# Editing an antibody Fv against Spiroplasma Prp

A protein surface that mixes greasy side chains, polar groups and exposed backbone poses a double problem: a binder must cover nonpolar patches while giving partners to the polar atoms it buries. The target here is such a surface on the ribosomal processing cysteine protease Prp from Spiroplasma. All structures and binding outcomes below are computed rather than measured.

Target: MVQAKVTFREQTIQLIEITGHAEAGEFGNDLVCAGITAIVSGALNGLDLLHHSKVKLTVLENQIIIKVIKQDSDLQKLLQFLLIQLQTINVQYPKNFAIEEVL

Starting Fv: VH: EVQLLESGGGLVQPGGSLRLSCAASGLISNNYMLTWVRQAPGKGLEWVSGIVAVNGKIYYADSVKGRFTISRDNSKNTLYLQMNSLRAEDTAVYYCAKFNLSRNYFDYWGQGTLVTVSS VL: DIQMTQSPSSLSASVGDRVTITCRSSQGIDRFLAWYQQKPEKAPQSLIYAATKLQSGVPSRFSGSGSGTDFTLTISNLQPEDFATYYCQQYDEGLITFGGGTKVEIK

Predicted starting complex, target first:
């Protein structure tokens, strides 16, 4: 099962953690995992190219971490866009992908 | 903090119409459903309808399908319930409630507005 | 359609008692069950989510258990402020169902 944890501070995104995206699993889970991987891989590249000094990106075998180092209004728009894409998958496939939002 | 304030309740005759409003504030993310939950006098809770924030998908309880229409004006953070062809059994306190899709429970409720359907 | 059967519909108990309220779903719902307390003339308040997880500020005398189809709310050391009606609630892909409610009366 793929899991995302999104931590907010003062109503802005501070941390996004994604785990379980590399796990082999049942047929439906593999398709959801591939979709999340595609979305997140594009987001990681975009964040690195556009906001390199304002985010710390950590990519491990079964864990992805996006940490805000310096807040920026354009960065927050990109992070909100990523979150909305993830939420769109979550509401369609709630058994295969979970999002925990920590306020 | 999230706050929900209902308005628009009142007395209406059977077959009539009424529109409820819920002013919402303090909404931070899109991982929720805004809903209407009703409670007839002396009775239990009944979920009526909801709209998913992230994709706008709408759901109705079978008891109100075809008669009630839920909608949302995102620019004003206002949830509506248009109630048509009202029946005596629609008499209830109507709550606006926020359903947390991360944890699958109602985290915020309004105070409710009374709808009375009586001839 | 998922039906929620809540029992008992009412009970009477003394301060200090341990009371148990049950909900049964017509189909498996994993841990997607919540419990609410409602006092007269008030909106419901959340007690428990995910079958067992206590909401912030809820006294530890409240506990939830169960998974799949059978779920239990337990109130240990019942207090006068616990007089209320209790509801379970399930969620399944956009649709929400409440149990019929349990009225707890203090003797």
């Amino acid at each position: 099962m793929v899991q995302a944890k999104v931590t907010f501070r003062e109503q802005t995104i501070q941390l996004i953690e994604i785990t379980g995206h590399a796990e082999a699993g049942e047929f439906g889970n593999d398709l959801v995992c591939a979709g999340i991987t595609a979305i997140v891989s594009g987001a990681l590249n975009g964040l690195d190219l556009l906001h390199h000094s304002k985010v710390k990106l950590t990519v491990l075998e079964n864990q992805i971490i996006i940490k805000v180092i310096k807040q920026d209004s354009d960065l927050q728009k990109l992070l909100q866009f990523l979150l909305i894409q993830l939420q769109t998958i979550n509401v369609q496939y709630p058994k295969n992908f979970a999002i925990e939002e920590v306020l | 903090e999230v706050q929900l304030l209902e308005s628009g309740g009142g007395l209406v005759q059977p077959g009539g119409s009424l529109r409820l409003s819920c002013a919402a504030s303090g909404l931070i993310s899109n991982n929720y459903m805004l809903t209407w939950v009703r409670q007839a006098p002396g009775k239990g809770l009944e979920w009526v309808s909801g709209i998913v924030a992230v994709n706008g998908k709408i759901y109705y309880a079978d008891s109100v399908k075809g008669r009630f229409t839920i909608s949302r004006d995102n620019s004003k953070n206002t949830l509506y319930l248009q109630m048509n062809s009202l029946r005596a059994e629609d008499t209830a306190v109507y709550y606006c409630a926020k359903f947390n899709l991360s944890r699958n429970y109602f985290d915020y409720w309004g105070q409710g507005t009374l709808v009375t359907v009586s001839s | 359609d998922i039906q929620m059967t809540q029992s008992p519909s009412s009970l009477s108990a003394s301060v200090g008692d341990r009371v148990t309220i049950t909900c049964r779903s017509s189909q498996g719902i994993d841990r997607f069950l919540a419990w609410y307390q409602q006092k007269p003339e008030k909106a419901p308040q959340s007690l428990i989510y995910a079958a067992t997880k206590l909401q912030s500020g809820v006294p530890s005398r409240f506990s939830g258990s169960g998974s799949g189809t059978d779920f239990t709310l337990t109130i240990s050391n019942l207090q006068p402020e616990d007089f209320a009606t209790y509801y379970c609630q399930q969620y399944d892909e956009g649709l929400i169902t409440f149990g019929g409610g349990t009225k707890v009366e203090i003797k």

HC and LC mark the binder's heavy and light chains, each numbered sequentially; unprefixed residues are the target's. Each mutant is made from, and compared with, the incumbent, the best design so far.

At the start, HC V52, HC V54 and HC N31 rest against a helix carrying Q87 and V91. HC I28, HC S29, HC S102 and HC R103 reach neighbouring strands and loops.

## HC V54F and LC E93W

According to the prediction, this mutant binds worse than the incumbent. HC V54 packs on Q87 and V91, while LC E93 grazes K95. With both replaced by aromatics, no reliable pose emerges. Crowding is plausible, but either edit could be responsible.

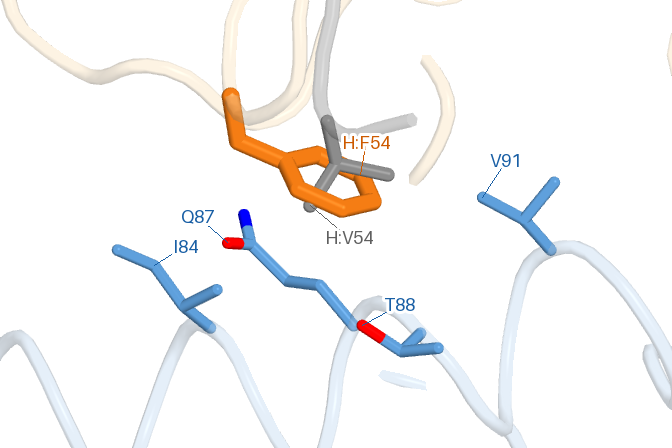
HC V54F near I84, Q87, T88 and V91, with the old side chain gray, the new one orange and target residues blue. Here and below, any dashes link polar atoms that lie close in one sampled model; a bond that most other predictions lack is treated as absent in the text.

## HC N55F

Under HC N55F, predicted affinity hardly moves, and the incumbent stays. The asparagine skims V91; phenylalanine lies against Q87 and T88 in a shifted pose. HC V54 trades V91 for I84, and E101 bonds to the backbone of HC N30 and HC N31 instead of to HC S29. Gains and losses apparently cancel.

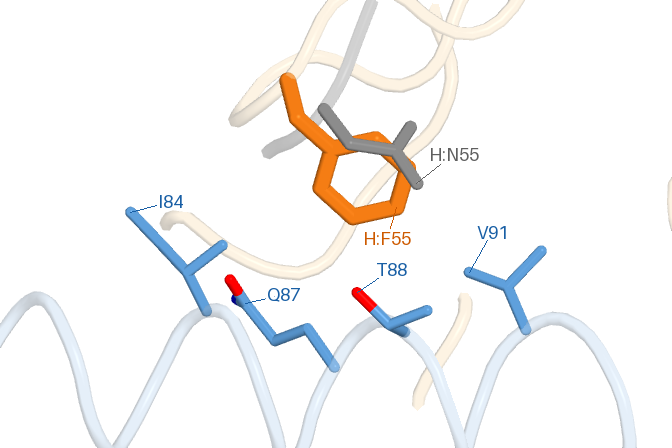
HC N55F near I84, Q87, T88 and V91, with the old binder laid onto the new pose.

## HC S29A and HC S102L

These edits greatly weaken predicted binding. HC S29 hydrogen-bonds to E101, and HC S102 to the I99 backbone. Neither replacement has a hydroxyl, which may explain why the pose becomes uncertain, though the two losses cannot be separated.

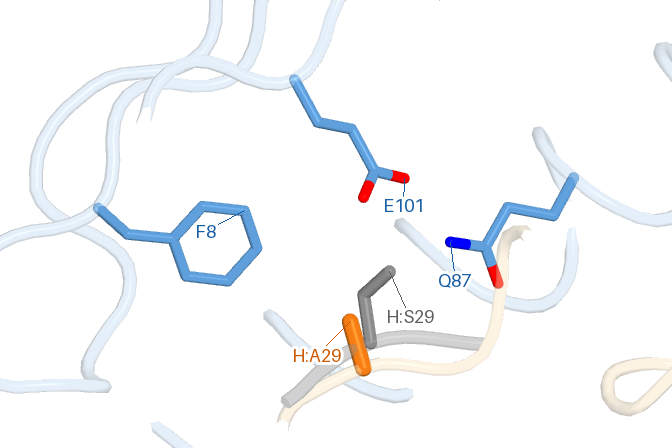
HC S29A near F8, Q87 and E101, laid onto the earlier pose.

## HC V54Y and HC S102D

Introduced together, these edits give a severely compromised predicted affinity. No dependable pose remains. Tyrosine may be too large for valine's place on Q87 and V91, and aspartate cannot donate a hydrogen bond to the I99 backbone as serine can.

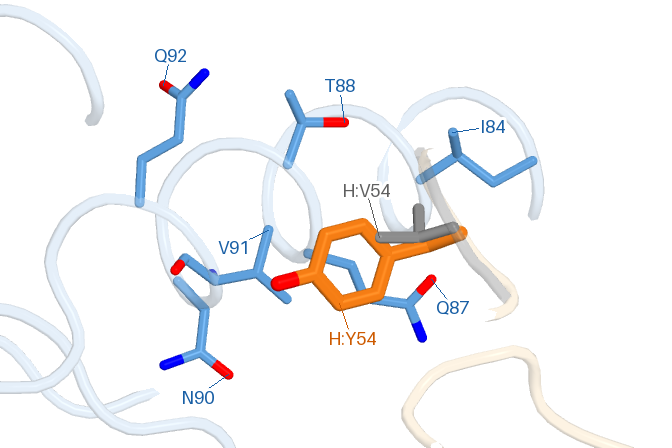
HC V54Y near I84, Q87, T88, N90, V91 and Q92, laid onto the earlier pose.

## HC N30H and HC L101M

This pair boosts predicted affinity and becomes the incumbent. HC N30 only brushes I84 and Q87, whereas histidine settles against I84. HC M101, like the leucine, just reaches V91. The ring's broader surface is a plausible benefit, but neither edit is tested alone.

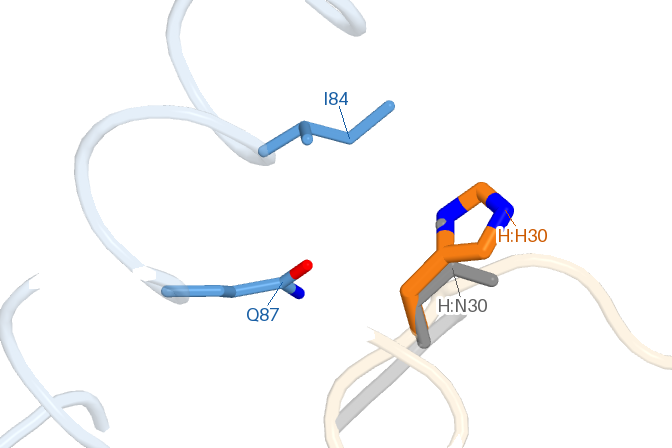
HC N30H near I84 and Q87.

## HC I28N and HC V52N

Predicted engagement of the target by this mutant wanes sharply. HC I28 nestles against F8, Q11 and L103, while HC V52 now lightly touches V91. The asparagines yield no trustworthy pose, perhaps because amides resist burial against nonpolar surfaces.

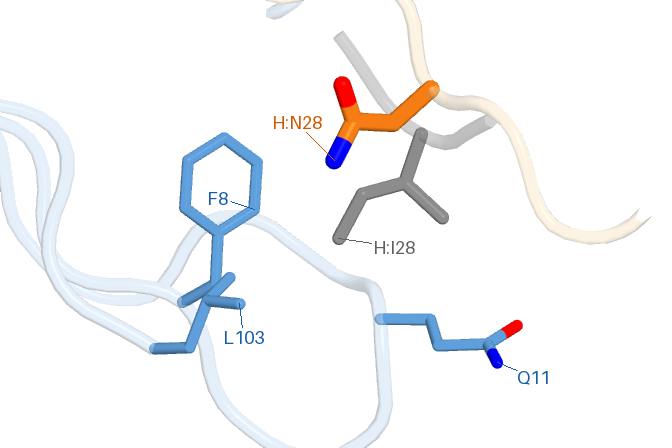
HC I28N near F8, Q11 and L103, laid onto the earlier pose.

## HC V54T

The HC V54T mutant is predicted to bind far worse than the incumbent. Threonine keeps valine's shape but swaps a methyl for a hydroxyl, and the pose becomes unreliable. This single edit suggests that the contact with Q87 and V91 needs nonpolar character as well as fit.

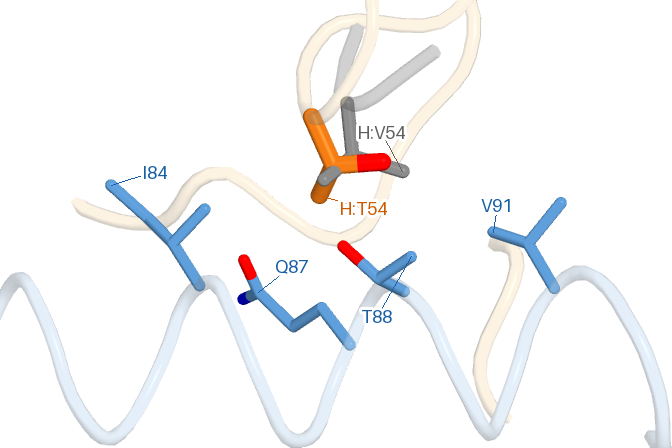
HC V54T near I84, Q87, T88 and V91.

## HC S29Q and HC N31E

Under these edits, computed affinity falls steeply. HC S29 bonds to E101 and HC N31 leans on Q87; the mutant has no convincing pose. Glutamine may overreach, or the added negative charge may be repelled by E101.

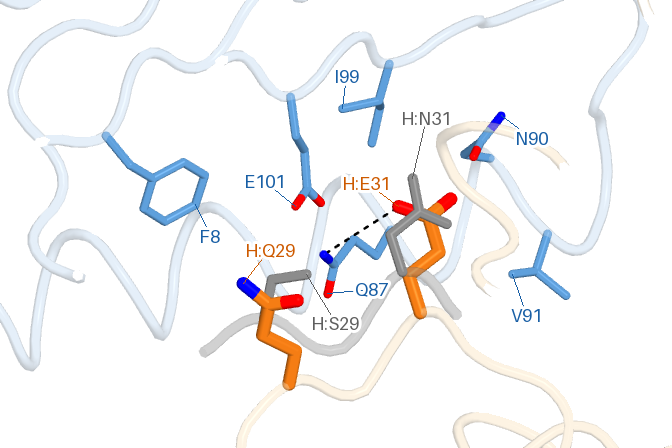
HC N31E and HC S29Q near F8, Q87, N90, V91, I99 and E101.

## HC Y105L and LC L33F

These edits strengthen predicted binding and are carried forward. Neither position steadily touches the target, before or after. Elsewhere, HC S29 gains a hydrogen bond to Q87, HC N31 gains one to N90, and LC F32 meets P94. HC S102 loses a bond to the E101 backbone, and HC R103 its salt bridge with E100. The effect is presumably indirect, perhaps through repositioned loops.

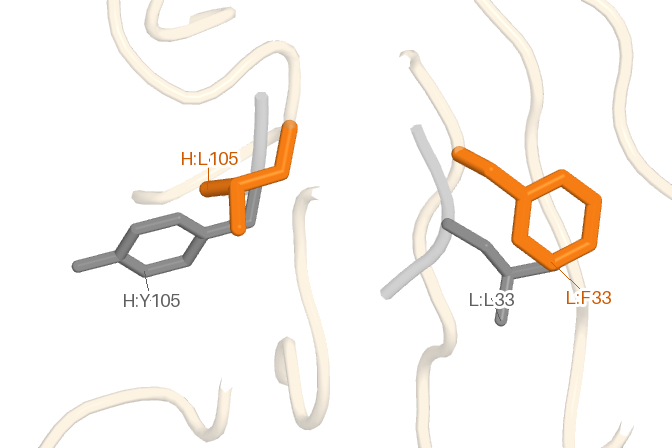
HC Y105L and LC L33F, with no target residue close enough to draw.

## HC I28R and HC N31D

Introduced into the binder, this pair gives a much poorer predicted affinity. Charges replace the contact of HC I28 with Q11 and those of HC N31 with Q87 and N90, and no firm pose results. Aspartate may suffer near E101, but arginine is equally suspect.

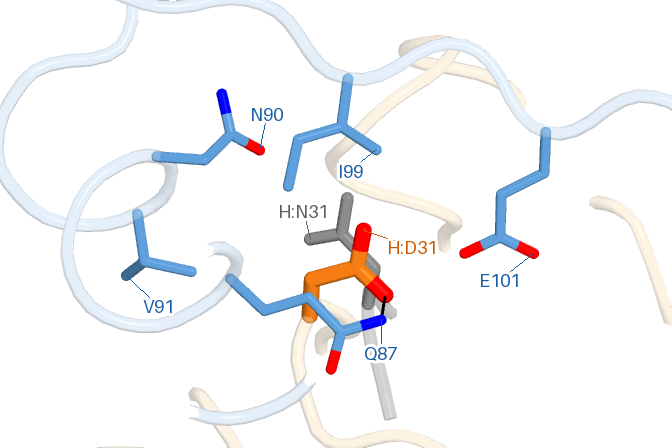
HC N31D near Q87, N90, V91, I99 and E101.

## HC V54I and HC S102D

This combination badly compromises predicted affinity. Isoleucine enlarges the side chain facing Q87 and V91, while aspartate removes the hydroxyl bonded to the I99 backbone. The pose is again uncertain.

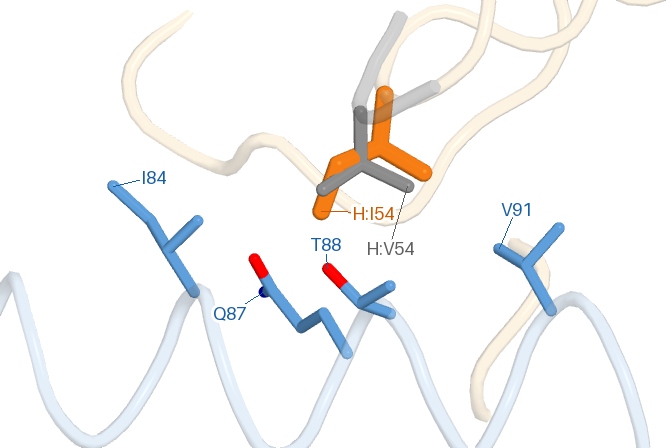
HC V54I near I84, Q87, T88 and V91.

## HC V54I and LC F32M

Modelled engagement by this mutant wanes. Isoleucine keeps Q87 and V91 and adds I84; methionine retains phenylalanine's contacts with P94 and K95. These contacts do not explain the decline. The pose does survive HC V54I here, which points to HC S102D as the likelier cause of the preceding mutant's larger loss.

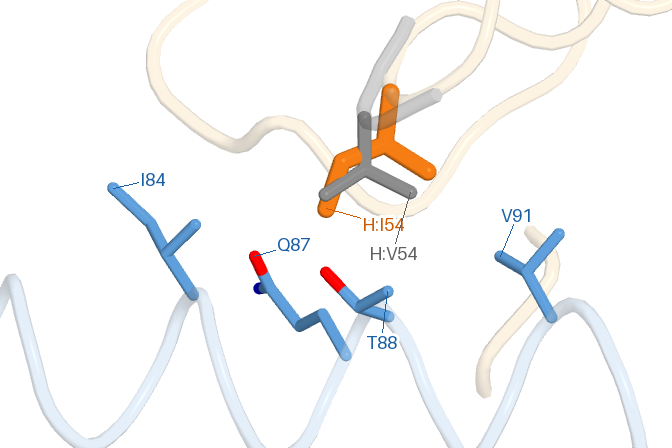
HC V54I beside I84, Q87, T88 and V91.

## HC N31L

According to the prediction, HC N31L binds far better, making it the new incumbent. Leucine gives up asparagine's hydrogen bond to N90, keeps Q87, and extends to I99 and E101. HC S102 regains its bond to the E101 backbone, while LC F32 leaves K95. Nonpolar packing between helix and strand appears to be worth more than the lost hydrogen bond.

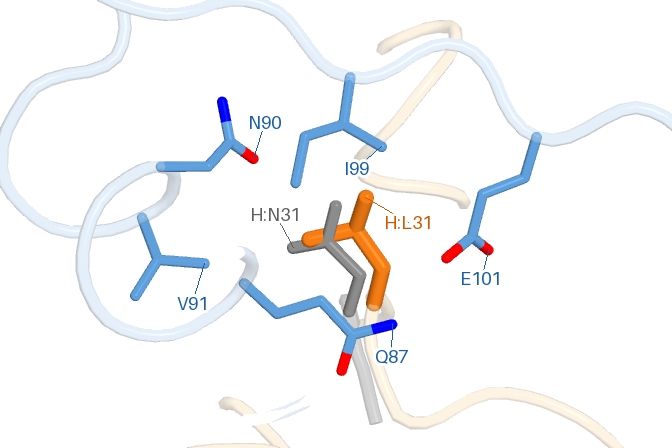
HC N31L near Q87, N90, V91, I99 and E101.

## HC L31F

Under HC L31F, predicted affinity moves downward. Phenylalanine retains Q87, I99 and E101 and adds N90. Touching more residues need not mean fitting better: the rigid ring probably suits this space less well than leucine.

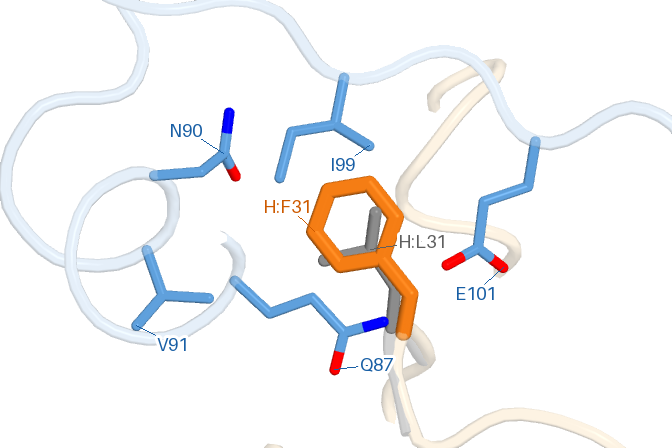
HC L31F near Q87, N90, V91, I99 and E101.

## HC H30T and HC M101L

These edits weaken predicted binding. Threonine exchanges histidine's packing on I84 for a hydrogen bond to Q87. HC M101 by now rests on V91, whereas leucine only grazes N90 and V91. LC D30 gains contact with K95, but the packing lost at one or both edited positions seems to matter more.

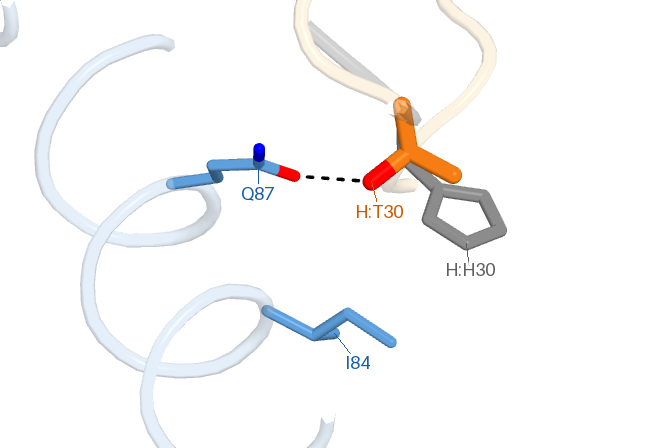
HC H30T near I84 and Q87.

## HC S102V

Introduced alone, HC S102V gives a greatly reduced predicted affinity. Serine bonds to the backbone of I99 and E101; valine's side chain cannot, and no reliable pose is found. A need for a small hydroxyl would also fit the losses in the leucine and aspartate mutants.

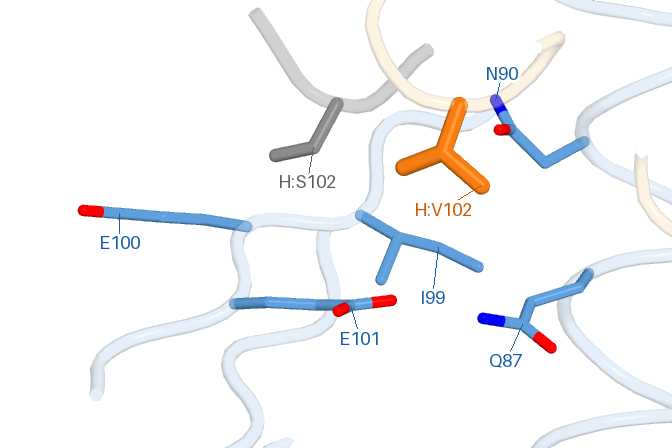
HC S102V near Q87, N90, I99, E100 and E101.

## HC I28Y and HC V54H

This pair heavily compromises computed affinity. Rings replace the branched side chains that meet F8 and Q11 (HC I28) and Q87 and V91 (HC V54), leaving the pose unresolved. Either ring may be too bulky or too polar.

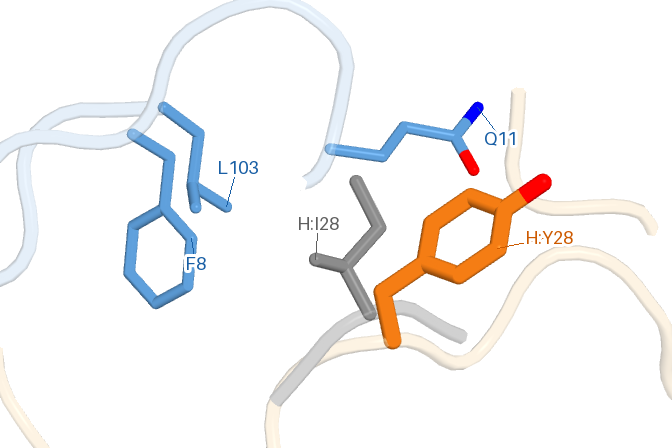
HC I28Y near F8, Q11 and L103, laid onto the earlier pose.

## HC S29Q and HC L31A

Predicted engagement by this mutant drops sharply, with no credible pose. Glutamine may be too long to reproduce serine's bonds to Q87 and E101, and alanine too short to span Q87, I99 and E101 as leucine does.

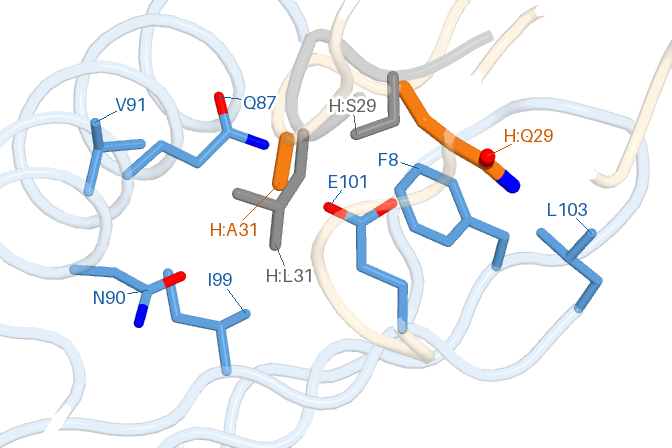
HC L31A and HC S29Q near F8, Q87, N90, V91, I99, E101 and L103.

## The resulting design

The best design carries HC N30H, HC N31L, HC L101M, HC Y105L and LC L33F. It is predicted to bind far better than the start, with a confidently modelled interface.

Final Fv: VH: EVQLLESGGGLVQPGGSLRLSCAASGLISHLYMLTWVRQAPGKGLEWVSGIVAVNGKIYYADSVKGRFTISRDNSKNTLYLQMNSLRAEDTAVYYCAKFNMSRNLFDYWGQGTLVTVSS VL: DIQMTQSPSSLSASVGDRVTITCRSSQGIDRFFAWYQQKPEKAPQSLIYAATKLQSGVPSRFSGSGSGTDFTLTISNLQPEDFATYYCQQYDEGLITFGGGTKVEIK

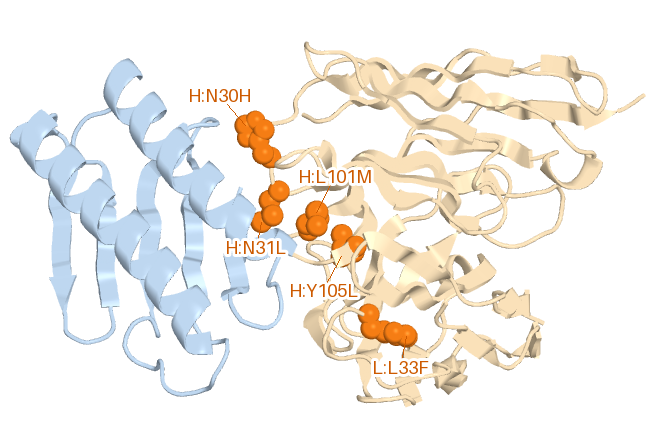
The final complex, with the target pale blue, the binder pale orange and changed side chains as orange spheres.

## What this target wants

The predictions favor moderately sized nonpolar side chains against the helix and adjoining strand. Single edits support leucine at HC 31, spanning Q87, I99 and E101, and valine at HC 54, on Q87 and V91. They also support serine at HC 102, bonded to the backbone of I99 and E101.

Paired edits, less decisively, favor HC I28 on F8 and Q11, HC S29 bonded to Q87 and E101, HC H30 on I84, and HC M101 on V91. At the loop, LC F32 covers P94 while LC R31 bonds to its backbone.

The predictions discourage polar or bulky replacements at HC 28 and HC 54, acidic or aromatic residues at HC 31, and removal of either serine hydroxyl. An added contact alone is a poor reason to keep an edit.